A tryptophan on one of the target's helices is the most distinctive residue of this site, a broad aromatic ring among small hydrophobic side chains and several acidic ones. The target is an HPt domain-containing protein from Rhodobacterales, possibly just one domain of it, and the binder is a nanobody. Every structure and binding outcome described here is a computer prediction, not a measurement.

Target sequence: MSGLQLSSSALIRLRAGFLRVHVERHDRMEEILAAARAGEASSDDLSEAQTILHRIAGAAGSLGLAPLGDAARETELVFIAVLEDGQGEVQECITALDWFLGLSLDYCDAA

Starting nanobody: DVQLQASGGGSVQAGGSLRLSCVASQNIIDFPLLGWYRQVPGSQRERVALIFSSRIDYAGSVEGRFTISRDNAKNSIYLQMNNLKPEDSAVYYCRAFRGSAYWGQGTQVTVSS

Residues are numbered sequentially along each chain, not by an antibody scheme. The nanobody meets the target's W99 and its helical neighbours through CDR2, while framework residues and CDR3 reach toward the target's loop residues Q87 and E89. Each mutant is compared with the parent sequence, meaning the best design up to that point.

## Mutant 1: R95L

R95L is likely a setback for binding. In the parent sequence, R95 of the binder's CDR3 forms a salt bridge with the target's E92 and a hydrogen bond to the backbone of its Q87. Leucine can make neither, which plausibly explains the loss, although the mutant has no reliable pose to inspect.

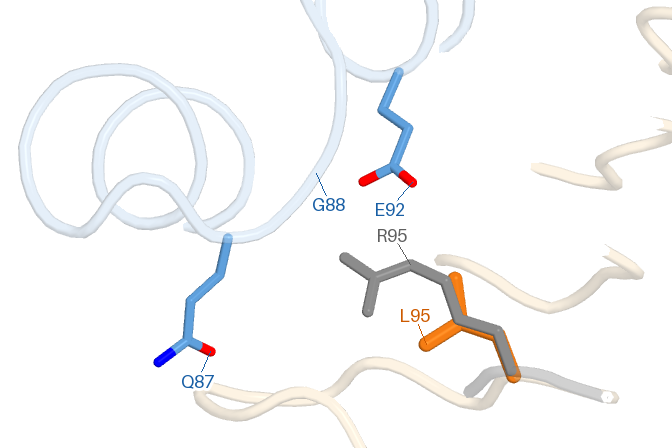
R95L laid onto the parent's pose near target Q87, G88 and E92, with the old side chain gray, the new one orange and target residues blue. In every panel, a dashed line is a polar contact in that particular model; some don't hold up in repeat predictions, and the text doesn't count them.

## Mutant 2: F52M

With F52M, the predicted consequence is that binding worsens. The binder's F52, in CDR2, nestles among target V78, T95, A96 and W99. Methionine is also hydrophobic, but it is flexible and lacks a flat ring, so it may fill this space less well. Its contacts cannot be established with confidence.

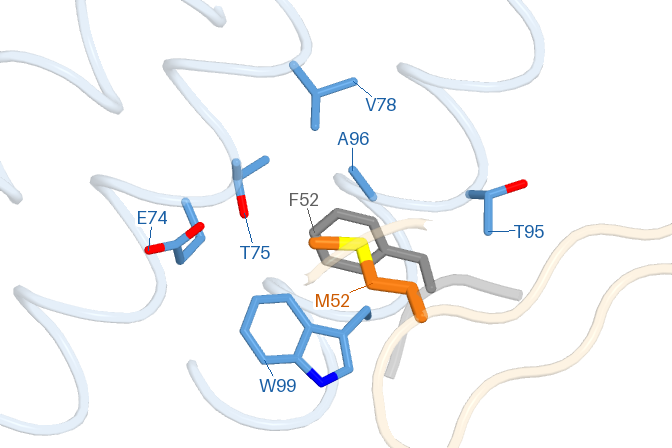
F52M with target E74, T75, V78, T95, A96 and W99.

## Mutant 3: L50Y

For L50Y, predicted binding to the target is lower. The binder's L50, also in CDR2, rests against target Q91 and E92. Tyrosine may be too bulky here, but without a dependable pose that remains an inference.

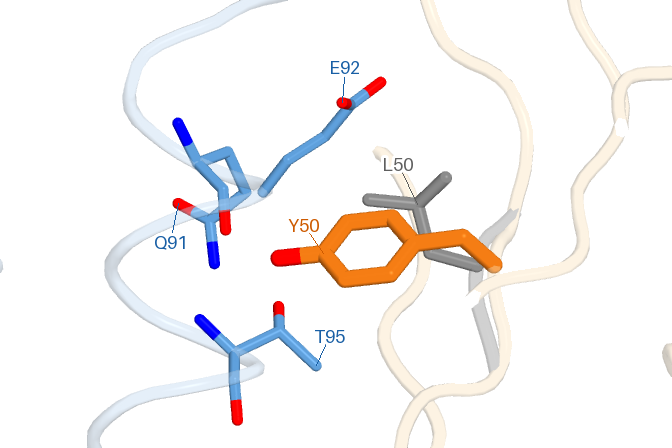
L50Y laid onto the parent's pose, beside target Q91, E92 and T95.

## Mutant 4: R55F

R55F is likely a wash. The binder's R55, in CDR2, lies against target W99 and forms a salt bridge with D98. Phenylalanine gives up the charge but touches both residues and target T95 as well.

Elsewhere, binder L50 and D57 gain contact with target T95, while binder R47 loses its salt bridge to target E89 and binder R95 its hydrogen bond to target Q87. The gains and losses appear to cancel, and the parent sequence stays.

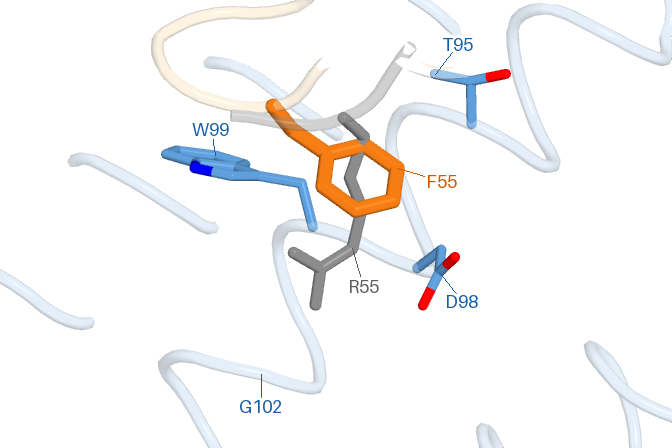
R55F with target T95, D98, W99 and G102.

## Mutant 5: L33G

The expected consequence of L33G is weaker binding. The binder's L33, in CDR1, leans on target E92. Glycine removes that side chain and makes the backbone more flexible. Either effect could matter, and the modelled complex is too uncertain to distinguish them.

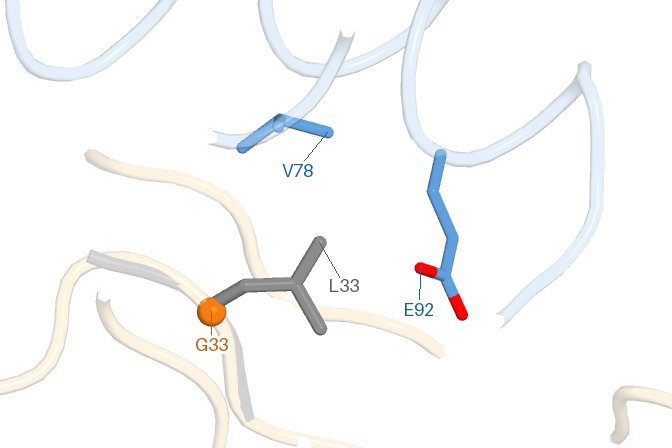
L33G laid onto the parent's pose, near target V78 and E92.

## Mutant 6: L50I+F52M

For L50I+F52M, modelled binding is lower. The replacements alter the binder's contact with target Q91 and E92 and remove the ring beside target W99, and no trustworthy pose emerges. F52M is already unfavorable alone, so this result says little about isoleucine at position 50.

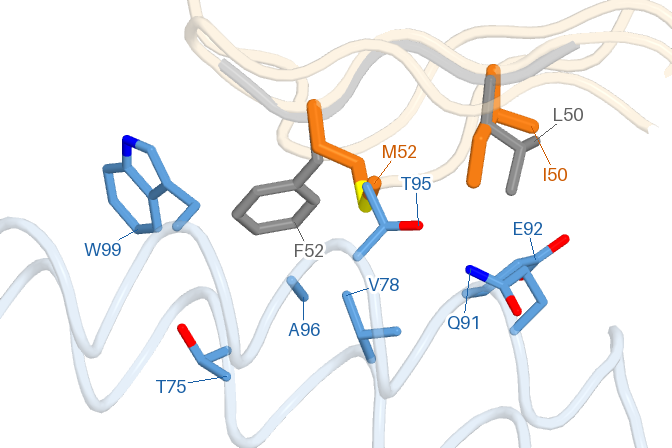
L50I+F52M laid onto the parent's pose, with target T75, V78, Q91, E92, T95, A96 and W99.

## Mutant 7: L50T+F97Y

L50T+F97Y is likely a step backward. Threonine puts a smaller, more polar side chain where the binder meets target Q91 and E92. Tyrosine adds a hydroxyl to the binder's F97, a CDR3 residue covering the hydrophobic patch of target L77, V78 and A81. Either could be costly, but they change together and the pose is uncertain.

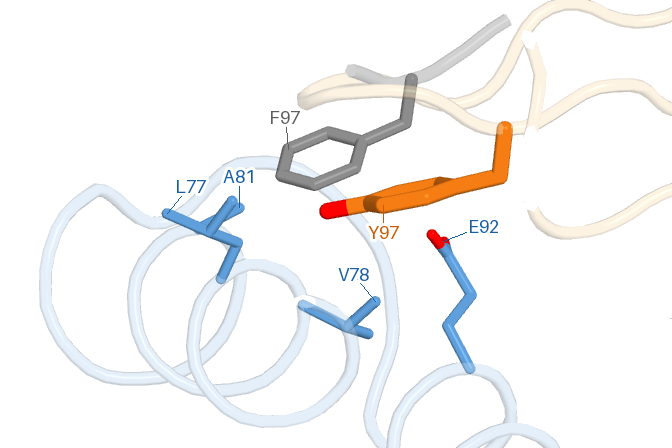
F97Y with target L77, V78, A81 and E92.

## Mutant 8: F97W+A101E

Under F97W+A101E, binding is predicted to worsen. Tryptophan enlarges the ring over target L77, V78 and A81. Glutamate replaces the binder's A101, a CDR3 residue that only grazes target Q87, and brings negative charge toward an acidic surface. Crowding and repulsion are both possible, but the mutant cannot be placed reliably and neither replacement is isolated.

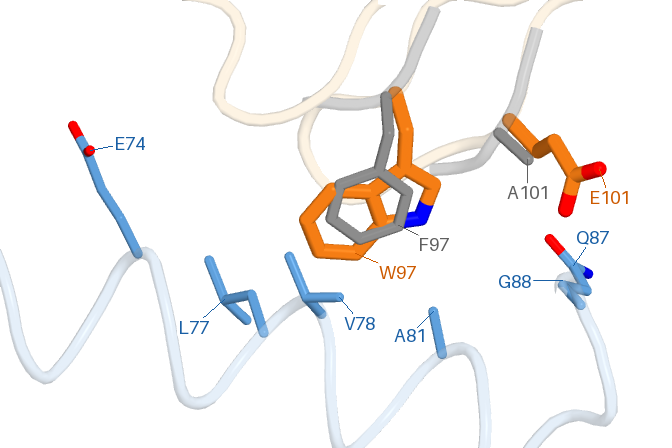
F97W+A101E laid onto the parent's pose, with target E74, L77, V78, A81, Q87 and G88.

## Mutant 9: S54D

For S54D, predicted binding is much higher. The binder's position 54, in CDR2, only brushes target W99, whether it holds serine or aspartate, so the contacts do not explain the gain. Aspartate often suits tight turns and might steady this loop, but that is conjecture. S54D enters the parent sequence.

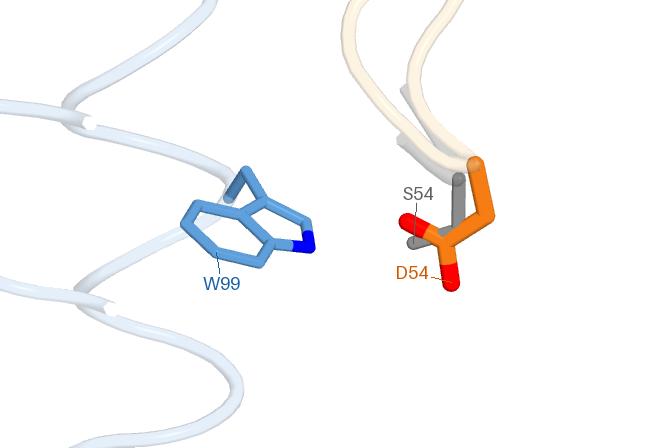
S54D beside target W99.

## Mutant 10: L50M+D54Y

L50M+D54Y is likely a major setback. Methionine replaces the binder's leucine against target Q91 and E92, tyrosine replaces the aspartate near target W99, and no credible pose results. Losing the favorable aspartate is a reasonable suspect, though methionine may contribute too.

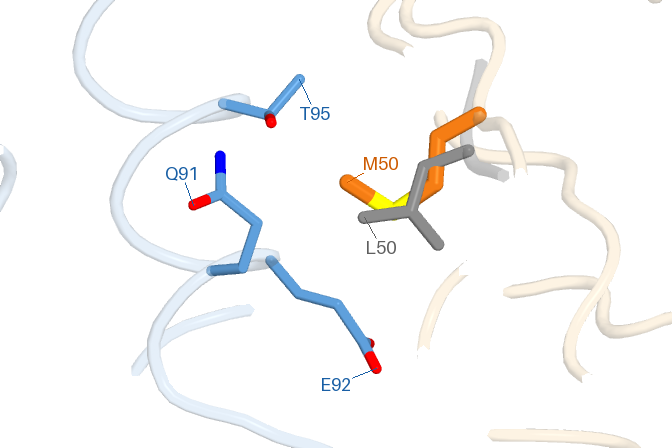
L50M with target Q91, E92 and T95.

## Mutant 11: S53R

The computed consequence of S53R is that binding improves greatly. The binder's S53, in CDR2, touches target W99 and makes a hydrogen bond to it. Arginine gives up that bond but still lies against the tryptophan, and it reaches target E74 to form a salt bridge. Binder F52 also gains contact with E74.

Arginine seems well suited because its long chain can cover an aromatic surface while its charged tip meets an acid. S53R joins S54D in the parent sequence.

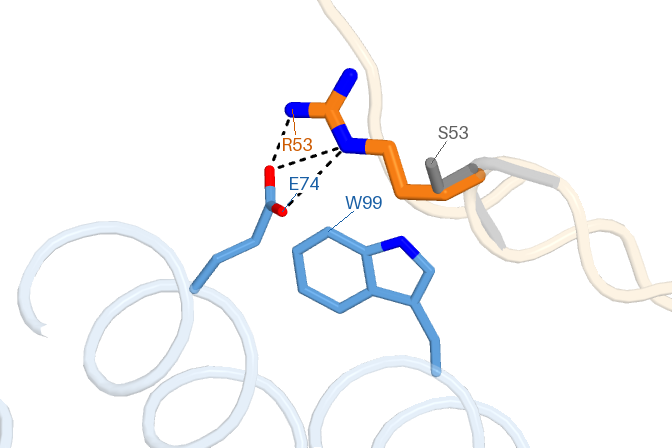
S53R with target E74 and W99.

## Mutant 12: F52M

For F52M in this new background, expected binding is lower. Phenylalanine touches target E74, V78, A96 and W99. Methionine keeps A96 and W99 and picks up T95, but loses E74 and V78. Binder Y37 and R47 also lose contacts with target E89, despite small additions by binder R55 and D57. Together with the earlier F52M result, this suggests that the ring bridges the site better than a flexible chain does.

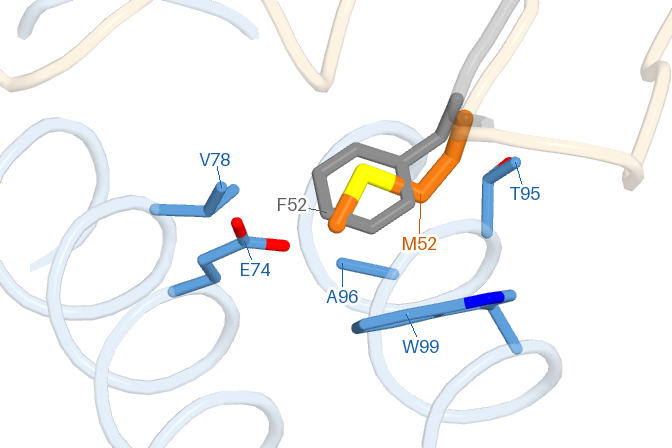
F52M with target E74, V78, T95, A96 and W99.

## Mutant 13: D57T

D57T is likely a large loss for binding. The binder's D57, in CDR2, touches target Q91 and accepts a hydrogen bond from it. Threonine bonds to target T95 instead. In the binder's framework, R47 loses its salt bridge to target E89, and Y37 loses its hydrogen bond to that residue's backbone. The aspartate may therefore help position this whole edge of the interface.

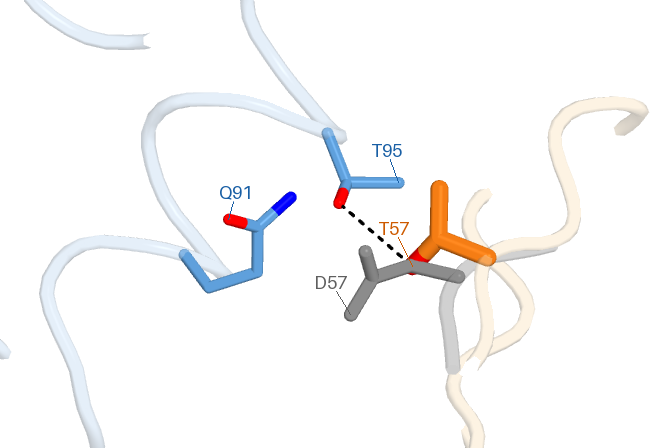
D57T with target Q91 and T95.

## Mutant 14: L50I+G99S

With L50I+G99S, binding is predicted to improve. Isoleucine shifts the contacts of binder position 50 from target Q91 and E92 to E92 and T95. In CDR3, the binder's G99 scarcely reaches target L77, whereas serine sits against it. Binder Y37 trades contacts with target E89 for closer contact with E92, which binder L33 no longer touches.

A snugger fit at either position could account for the gain, so neither replacement gets sole credit. Both enter the parent sequence.

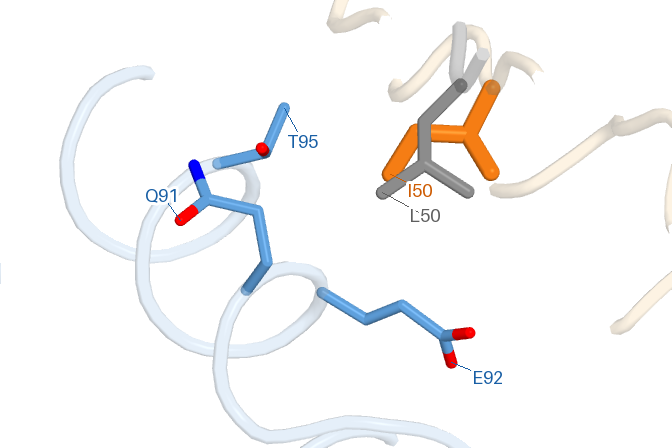
L50I with target Q91, E92 and T95.

## Mutant 15: R98S

For R98S, predicted binding is steady. The binder's R98, in CDR3, has only glancing contact with target L77, and the same is true of serine. This side chain appears to contribute little here, and the parent sequence keeps its arginine.

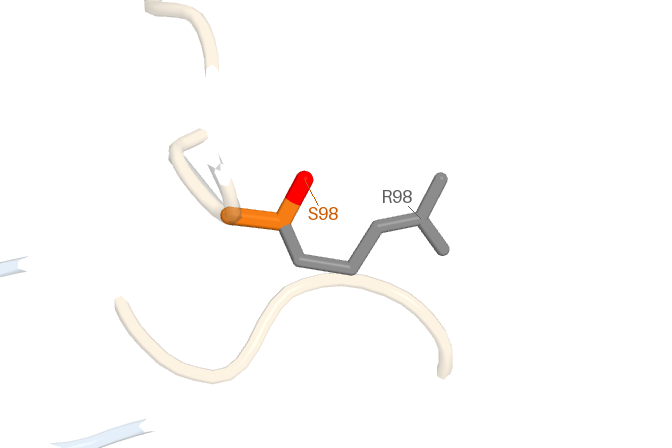
R98S, with no target residue close enough to be drawn.

## Mutant 16: R53A

R53A is likely a setback for binding. Alanine still touches target W99 but cannot form the salt bridge with target E74. The binder's R98 pairs with E74 instead, apparently without making up the difference. With both serine and alanine faring worse than arginine, position 53 seems to benefit from length and positive charge.

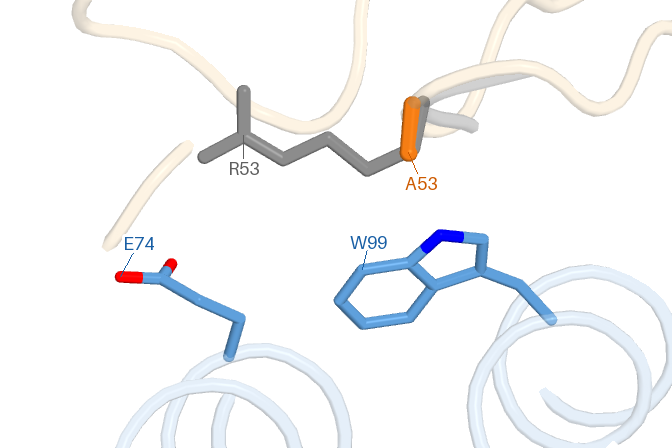
R53A with target E74 and W99.

## Mutant 17: D57G+F97R

The modelled consequence of D57G+F97R is far weaker binding. Glycine removes the binder's hydrogen bond to target Q91 and its contact with target T95, while arginine puts a charge where phenylalanine covered target L77, V78 and A81. The nanobody adopts a different pose, with its R97 against target V23 and its G57 just skimming target L105. Both replacements remove contacts that plausibly hold the original pose, and their effects cannot be separated.

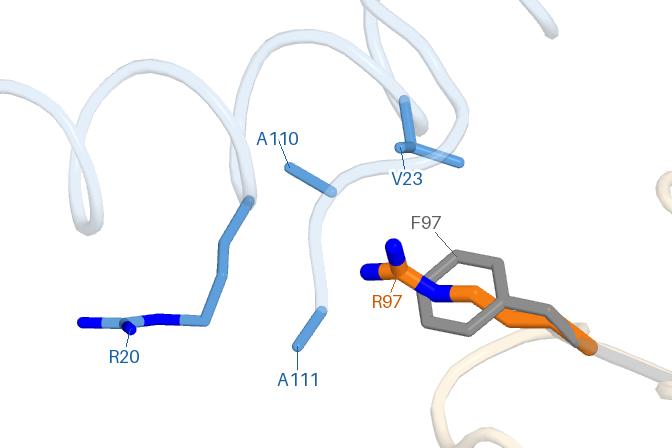
F97R, with the old binder laid onto the new pose, near target R20, V23, A110 and A111.

## What this target wants

The best design overall is mutant 14, carrying L50I+S53R+S54D+G99S. Its interface is modelled with confidence, and it is predicted to bind far better than the starting nanobody.

Final nanobody: DVQLQASGGGSVQAGGSLRLSCVASQNIIDFPLLGWYRQVPGSQRERVAIIFRDRIDYAGSVEGRFTISRDNAKNSIYLQMNNLKPEDSAVYYCRAFRSSAYWGQGTQVTVSS

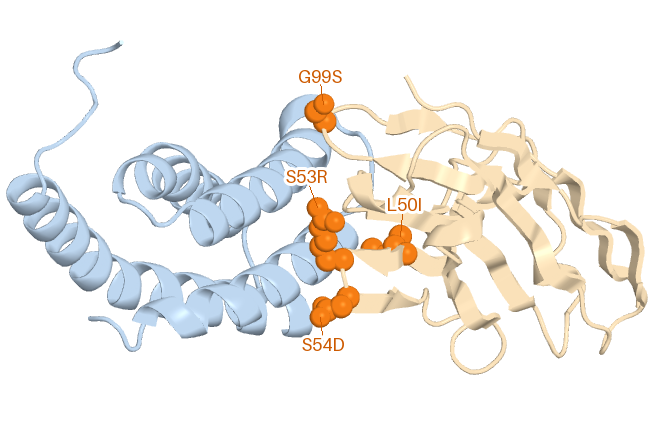
The final complex, with the target pale blue, the binder pale orange and side chains that differ from the start as orange spheres.

The predictions favor hydrophobic contacts bordered by well-placed charges. On the binder, F52 provides an aromatic ring among target V78, A96 and W99, and F97 covers target L77, V78 and A81. Binder R53 pairs with target E74 while lying against W99, and binder R95 and R47 pair with target E92 and E89, though R47 is never varied. Binder D57 holds target Q91.

The predictions also favor aspartate at binder position 54, for reasons the contacts leave open, and I50 and S99 as a pair. There is more latitude at binder position 55, which accepts arginine or phenylalanine, and at 98, which accepts arginine or serine.

They argue against removing the binder's charges at 53, 57 or 95, trading F52 for methionine, placing tyrosine at 50 or cutting L33 back to glycine. Every mutant that replaces F97 also fares worse, though always with a second replacement, so keeping phenylalanine there is the cautious choice.